Engineer: A phenylalanine on a strand of ErpA, the iron-sulfur cluster insertion protein of Psychromonas ingrahamii, marks the site for this 83-residue minibinder.

The target sequence is MTSEVQVEVAMPIYFSDSAANKVKGLIAEEENPNMKLRVYVTGGGCSGFSYGFTFAETANEDDTKIENAGVTLLVDPMSLQYLVGGTVDYTNGLEGSRFFVNNPNATATCGCGSSFSM

The starting binder is GYRFLRLGAFPIDDNSVEFQYYARKDGSSGSLTMFFRLDDDDDDLEVDYYVDNDEFDDLEDEIEDVIEEAKREARRLLAAARQ

Computed backbone of the complex, before any changes:
Amino acid sequence: MTSEVQVEVAMPIYFSDSAANKVKGLIAEEENPNMKLRVYVTGGGCSGFSYGFTFAETANEDDTKIENAGVTLLVDPMSLQYLVGGTVDYTNGLEGSRFFVNNPNATATCGCGSSFSM
Amino acid sequence: GYRFLRLGAFPIDDNSVEFQYYARKDGSSGSLTMFFRLDDDDDDLEVDYYVDNDEFDDLEDEIEDVIEEAKREARRLLAAARQ
Repeated sequence: MTSEVQVEVAMPIYFSDSAANKVKGLIAEEENPNMKLRVYVTGGGCSGFSYGFTFAETANEDDTKIENAGVTLLVDPMSLQYLVGGTVDYTNGLEGSRFFVNNPNATATCGCGSSFSM
Repeated sequence: GYRFLRLGAFPIDDNSVEFQYYARKDGSSGSLTMFFRLDDDDDDLEVDYYVDNDEFDDLEDEIEDVIEEAKREARRLLAAARQ
């Protein structure tokens, strides 16, 4: 055992109904049933890390897969460590629309929710 | 040609909007980000964009329709924020 603390998580990351339904709409628009949403963490942003979203048609062997409403969310192993316990969500309102992460492990986020720190 | 799916559109500040797209061409894909900034004196929107796929070196030839569509939404978002 090389870890000081084992994190025991029943669900590593949550994929909200709102986000899944948005992806379902995008899949229909593209007529591509193999599309899967990918969330990832990269360096940069106002708080040192940023969330990003894209699509993939195939999962990598070491991806974590979360399914909701027949739609798949993919997370690579490196990004997962920053996302555990968080929710991938989608907002559509007067202030605009976007995928975002509600991350309980973040110590700060910028006003738009795109950046965080640990 | 290129296919573009809008993932989001949101104000960064009172005069700027960011758009995020998933772009595809010939089995290759990338993330396309556009920034629109309101010009101080003309109420024109200036646009900058980038894509994270080096194979998309001819994007400027095919992006005009997407820019014009996004510009209309950018104006709406900025107008709503100003009320």

How do they meet?

Analyst: All structures and binding outcomes here come from computation, not measurement. That phenylalanine, target F55, lies against binder L7 and Y22. Binder A9 pairs backbones with target S97, while binder R3 and R24 form salt bridges with target E30. Each candidate adds mutations to the template, the best binder so far.

Engineer: What do Y22F and K25R do on the second strand?

Analyst: The modelled interaction is essentially unchanged, and the template stays. Phenylalanine still rests against target F55, suggesting the hydroxyl is dispensable here. Neither residue at position 25 keeps hold of ErpA.

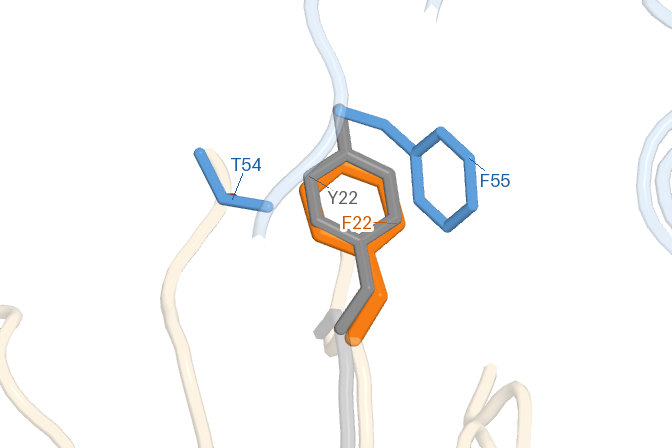
Y22F near target T54 and F55, with the old side chain gray, the new one orange and target residues blue. Here and below, any dashes link polar atoms that lie close in one sampled model; some don't hold up in repeat predictions, and the text doesn't count them.

Engineer: And R6Q, on the first strand?

Analyst: It is computed to be neutral and is not kept. Arginine grazes target K22 and L26, and glutamine is just as marginal against target L26 and S97.

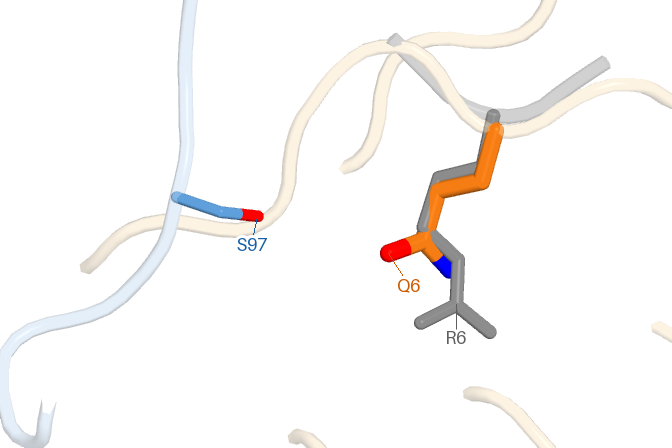
R6Q beside target S97.

Engineer: What about R37T, on the third strand?

Analyst: Binding is about as likely, by the model, so the template stands. Neither side chain has a lasting target contact.

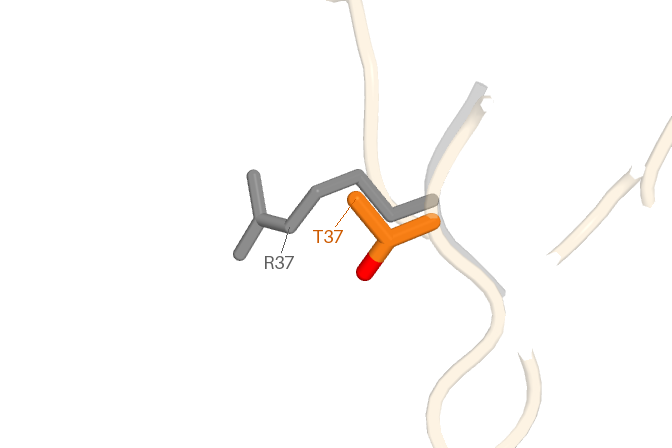
R37T, with no target residue near enough to draw.

Engineer: How does R3S fare, early in the first strand?

Analyst: The modelled interaction holds level, and R3 stays. Serine gives up the salt bridge to target E30, so that pairing seems to contribute little.

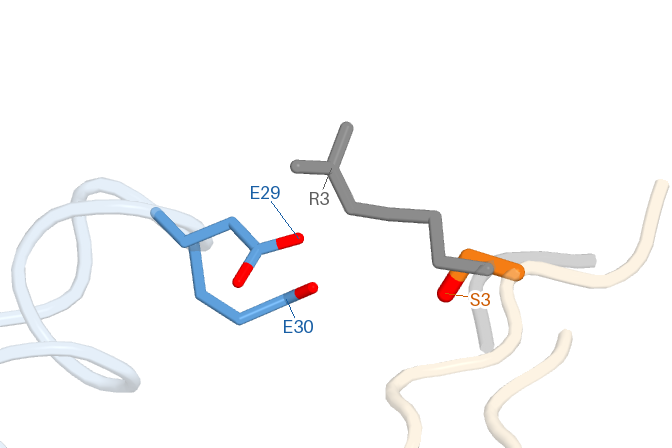
R3S near target E29 and E30.

Engineer: Farther along that strand, what about G8Q?

Analyst: It is computed to be unfavorable and is dropped. Glycine only skims target S97 and R98, whereas glutamine leans on R98 and hydrogen-bonds to the backbone of target F99. However, binder L7 loses F99 and binder L5 loses target E30. The added bulk may disturb its neighbors, although both find other contacts.

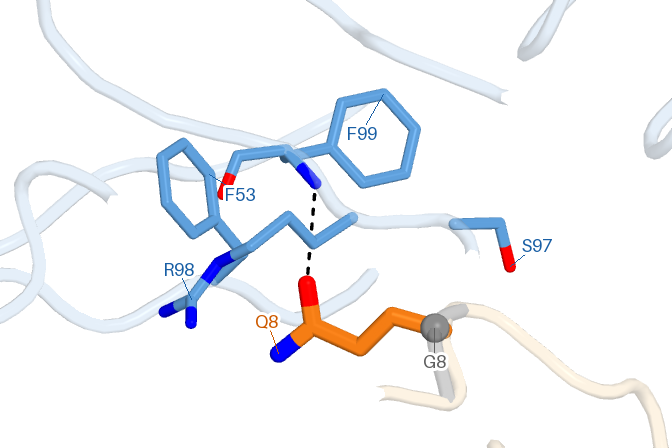
G8Q among target F53, S97, R98 and F99.

Engineer: And next door, L7W?

Analyst: The modelled interaction gets stronger, and this candidate becomes the template. Leucine touches target F55 and F99. Tryptophan keeps both, reaches target L26 and F53, and adds a backbone hydrogen bond with target Y90. Its broad ring probably fills this hydrophobic patch more completely. Binder Y22 also gains contacts with target E30, N32 and M35.

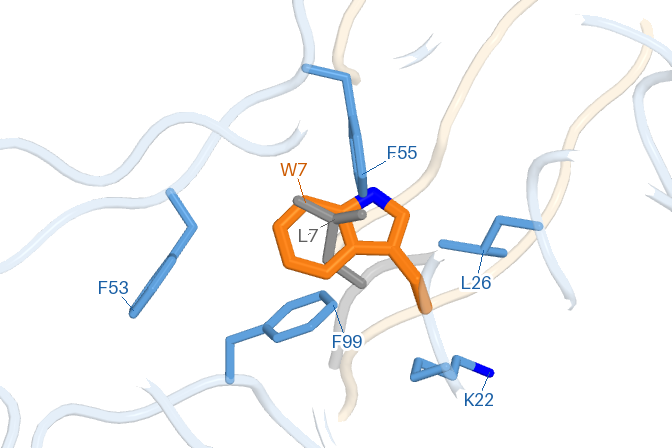
L7W among target K22, L26, F53, F55 and F99.

Engineer: What happens with L77K, in the helix?

Analyst: This candidate is less likely to bind, by the model, so L77 stays. Leucine rests on target E95, but lysine finds no stable partner despite its complementary charge. Binder R76 also loses its hydrogen bond to target L94, and binder R24 its bonds to target E30. Leucine's packing may help seat the helix.

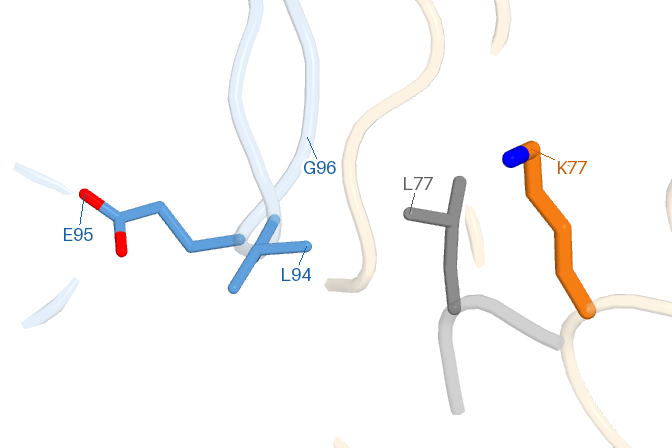
L77K near target L94, E95 and G96.

Engineer: How about F10T with R24N, on the first and second strands?

Analyst: The modelled interaction gets weaker, and neither is kept. Threonine preserves the contact with target R98 and adds a hydrogen bond to target S97's backbone. The shorter asparagine loses arginine's salt bridge and hydrogen bond to target E30. That is a plausible cause, but the mutations are not separated.

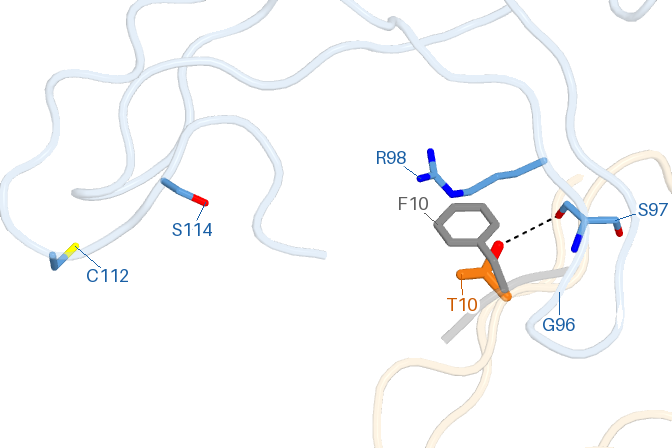
F10T near target G96, S97, R98 and C112.

Engineer: What of A9M in the first strand, with D52G in a loop?

Analyst: The pair is computed to be strongly unfavorable and is discarded. Methionine retains the backbone bonds to target S97, and glycine turns a faint contact with target T54 into a backbone hydrogen bond. Elsewhere, binder W7 loses target F53, binder R76 loses target L94, and binder R24 switches its salt bridge from target E30 to E57. Either crowding by methionine or a looser loop could be responsible.

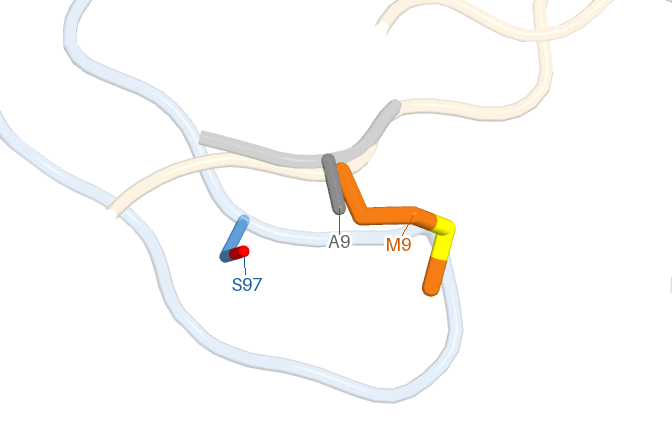
A9M beside target S97.

Engineer: And the first-strand neighbors F10Y and P11V?

Analyst: Binding becomes less likely, by the model, so the template stands. Tyrosine meets target R98 as phenylalanine does. Proline only brushes target E95, while valine, which has a backbone NH, pairs backbones with it and nestles against it. Binder A9, though, loses one hydrogen bond to target S97. The strand pairing may be strained, but neither mutation can be singled out.

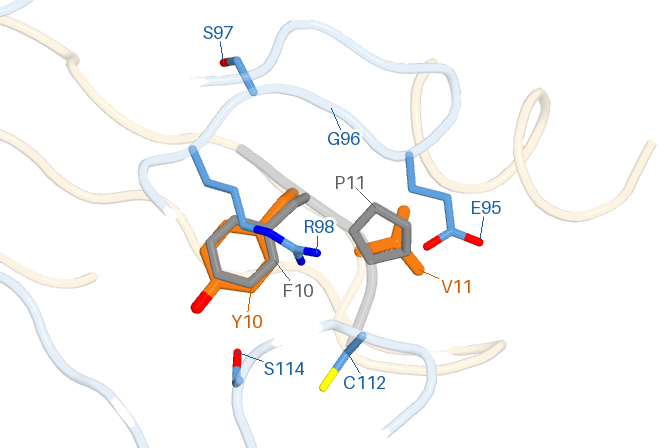
F10Y and P11V near target E95, G96, S97 and R98.

Engineer: What does R6Q do now that W7 is present?

Analyst: It is again computed to be neutral and is left out. Either side chain only grazes target K22.

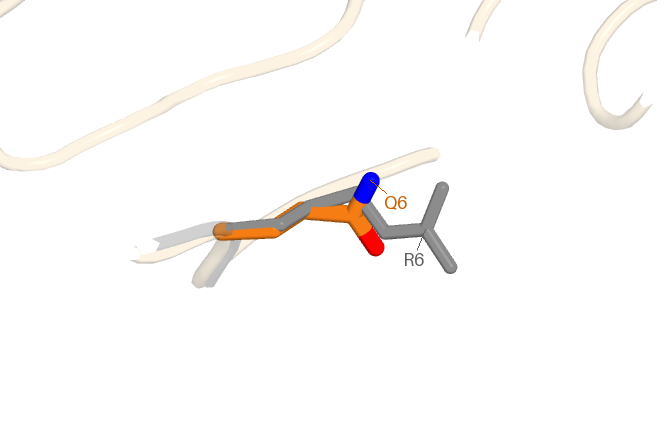
R6Q, with no target residue within drawing range.

Engineer: What about Y22R with D48R, on the second and fourth strands?

Analyst: Together they are computed to be favorable, and both join the template. Tyrosine contacts target E30, N32 and M35, whereas arginine lies along target F55 and E30 and forms a salt bridge with the latter. Binder S29 gains a hydrogen bond to that glutamate, although binder R24's salt bridge to it is among the losses. Arginine's long stem and charged tip plausibly suit this aromatic and acidic border. Position 48 has no persistent contact either way, but a longer-range charge effect remains possible.

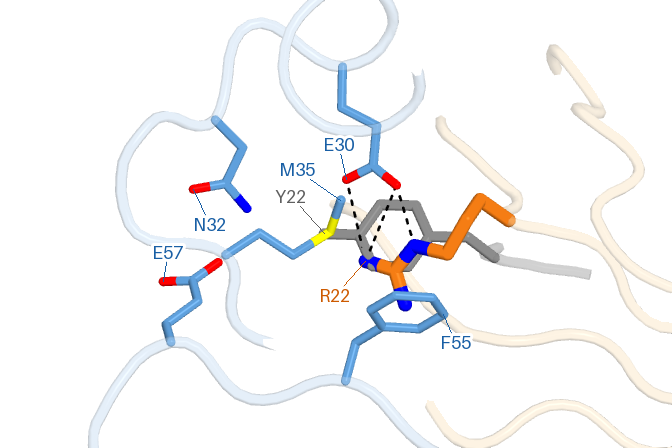
Y22R among target E30, N32, M35, F55 and E57.

Engineer: Suppose R6Q is combined with the reversal R22Y?

Analyst: The modelled interaction gets weaker, and the template is retained. Tyrosine recovers target N32 and M35, but target E30 loses its bonds to binder positions 22 and 29, pairing with binder R3 instead. Since R6Q is neutral on earlier templates and R48 is still present, losing R22 is the likely cause.

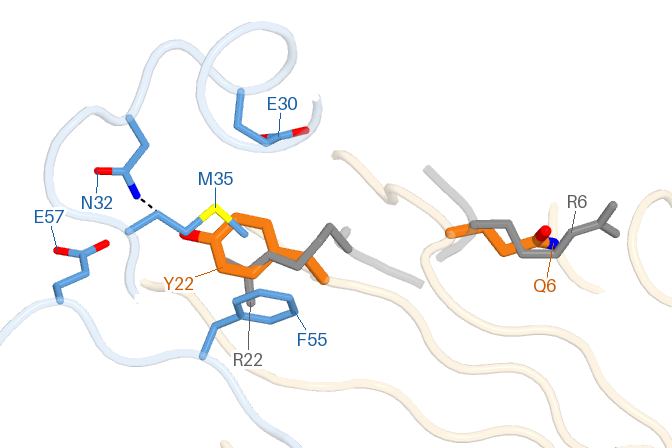
R22Y and R6Q, with target E30, N32, M35, F55 and E57.

Engineer: What comes of W7L plus I63L, in the helix?

Analyst: This candidate is far less likely to bind, by the model, and is set aside. Leucine at 7 keeps target L26, F55 and Y90 but loses F53 and F99. Position 63 does not consistently touch ErpA in either form, which points toward W7L.

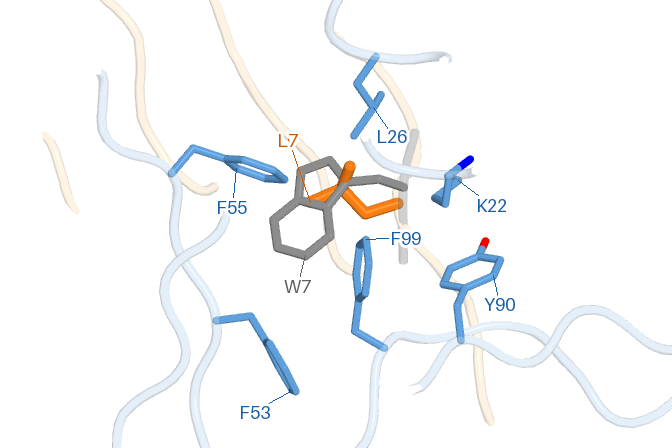
W7L among target K22, L26, F53, F55, Y90 and F99.

Engineer: And W7L alone?

Analyst: The modelled interaction gets much weaker, so W7 stays. Target F53 and F99 are lost again, the binder shifts position, and binder R24 and S29 lose their hydrogen bonds to target E30. This mutation suffices for a large penalty, suggesting that tryptophan anchors the surrounding interface too.

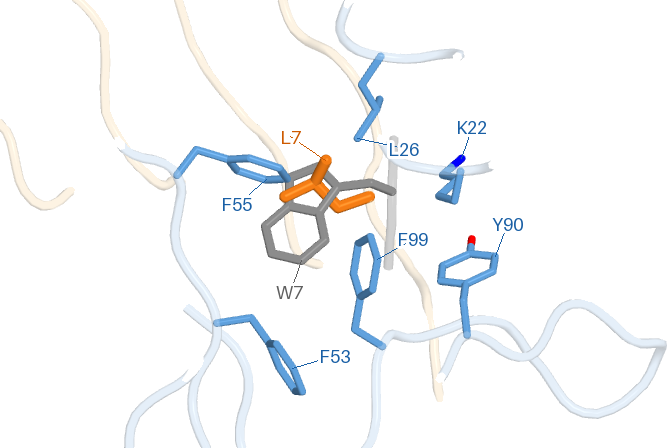
W7L with target L26, F53, F55, Y90 and F99.

Engineer: How do L5F and R22V fare, on the first and second strands?

Analyst: They are computed to be unfavorable and are not adopted. Phenylalanine keeps target E29 but trades target L26 for E30. Valine touches target E30, M35 and F55 yet cannot form a salt bridge. That fits a preference for arginine at 22, though L5F may share the blame.

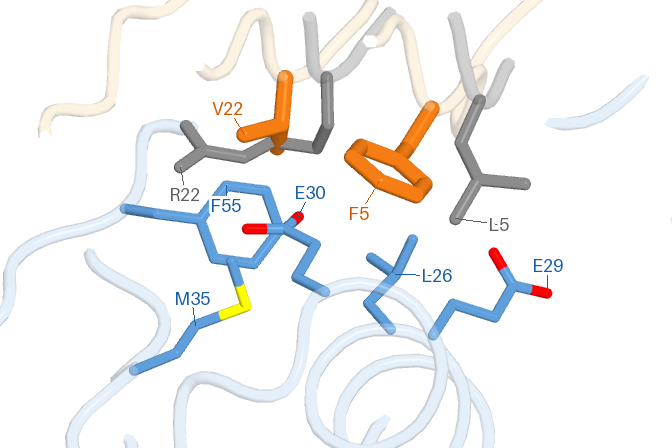
R22V and L5F near target L26, E29, E30, M35 and F55.

Engineer: Which design is best overall?

Analyst: The template carrying L7W, Y22R and D48R. By the model, it is far more likely to bind than the start, and its interface is predicted with confidence.

Its sequence is GYRFLRWGAFPIDDNSVEFQYRARKDGSSGSLTMFFRLDDDDDDLEVRYYVDNDEFDDLEDEIEDVIEEAKREARRLLAAARQ

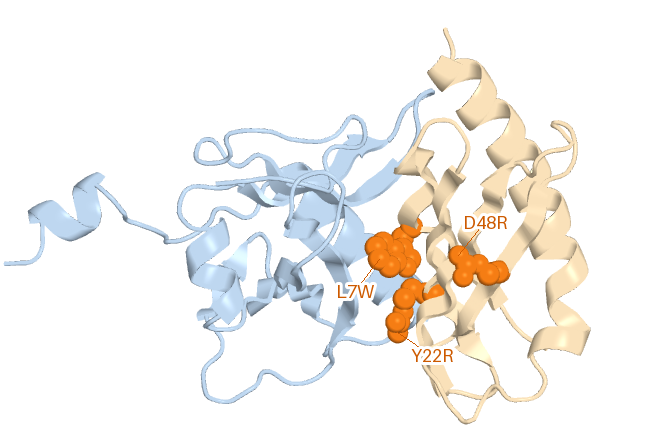
The final complex, with the target pale blue, the binder pale orange and side chains that differ from the start as orange spheres.

Engineer: So what does this target want from a binder?

Analyst: The predictions favor, above all, tryptophan at binder position 7, spanning target L26, F53, F55 and F99. They also favor arginine at 22, lying on target F55 and pairing with target E30, which binder R24 and S29 also hydrogen-bond. Around these, the preferred design keeps L5 on target L26 and E29, a small A9 paired with target S97, an aromatic F10 on target R98, and R76 and a nonpolar L77 against target L94 and E95.

They argue against leucine at 7, glutamine in place of G8 and lysine at 77. Changes at 5, 9, 10, 11, 24 and 52 deserve caution, though that evidence comes only from paired mutations. An extra hydrogen bond is not enough by itself: several candidates gain one, lose existing contacts and are predicted to bind less well.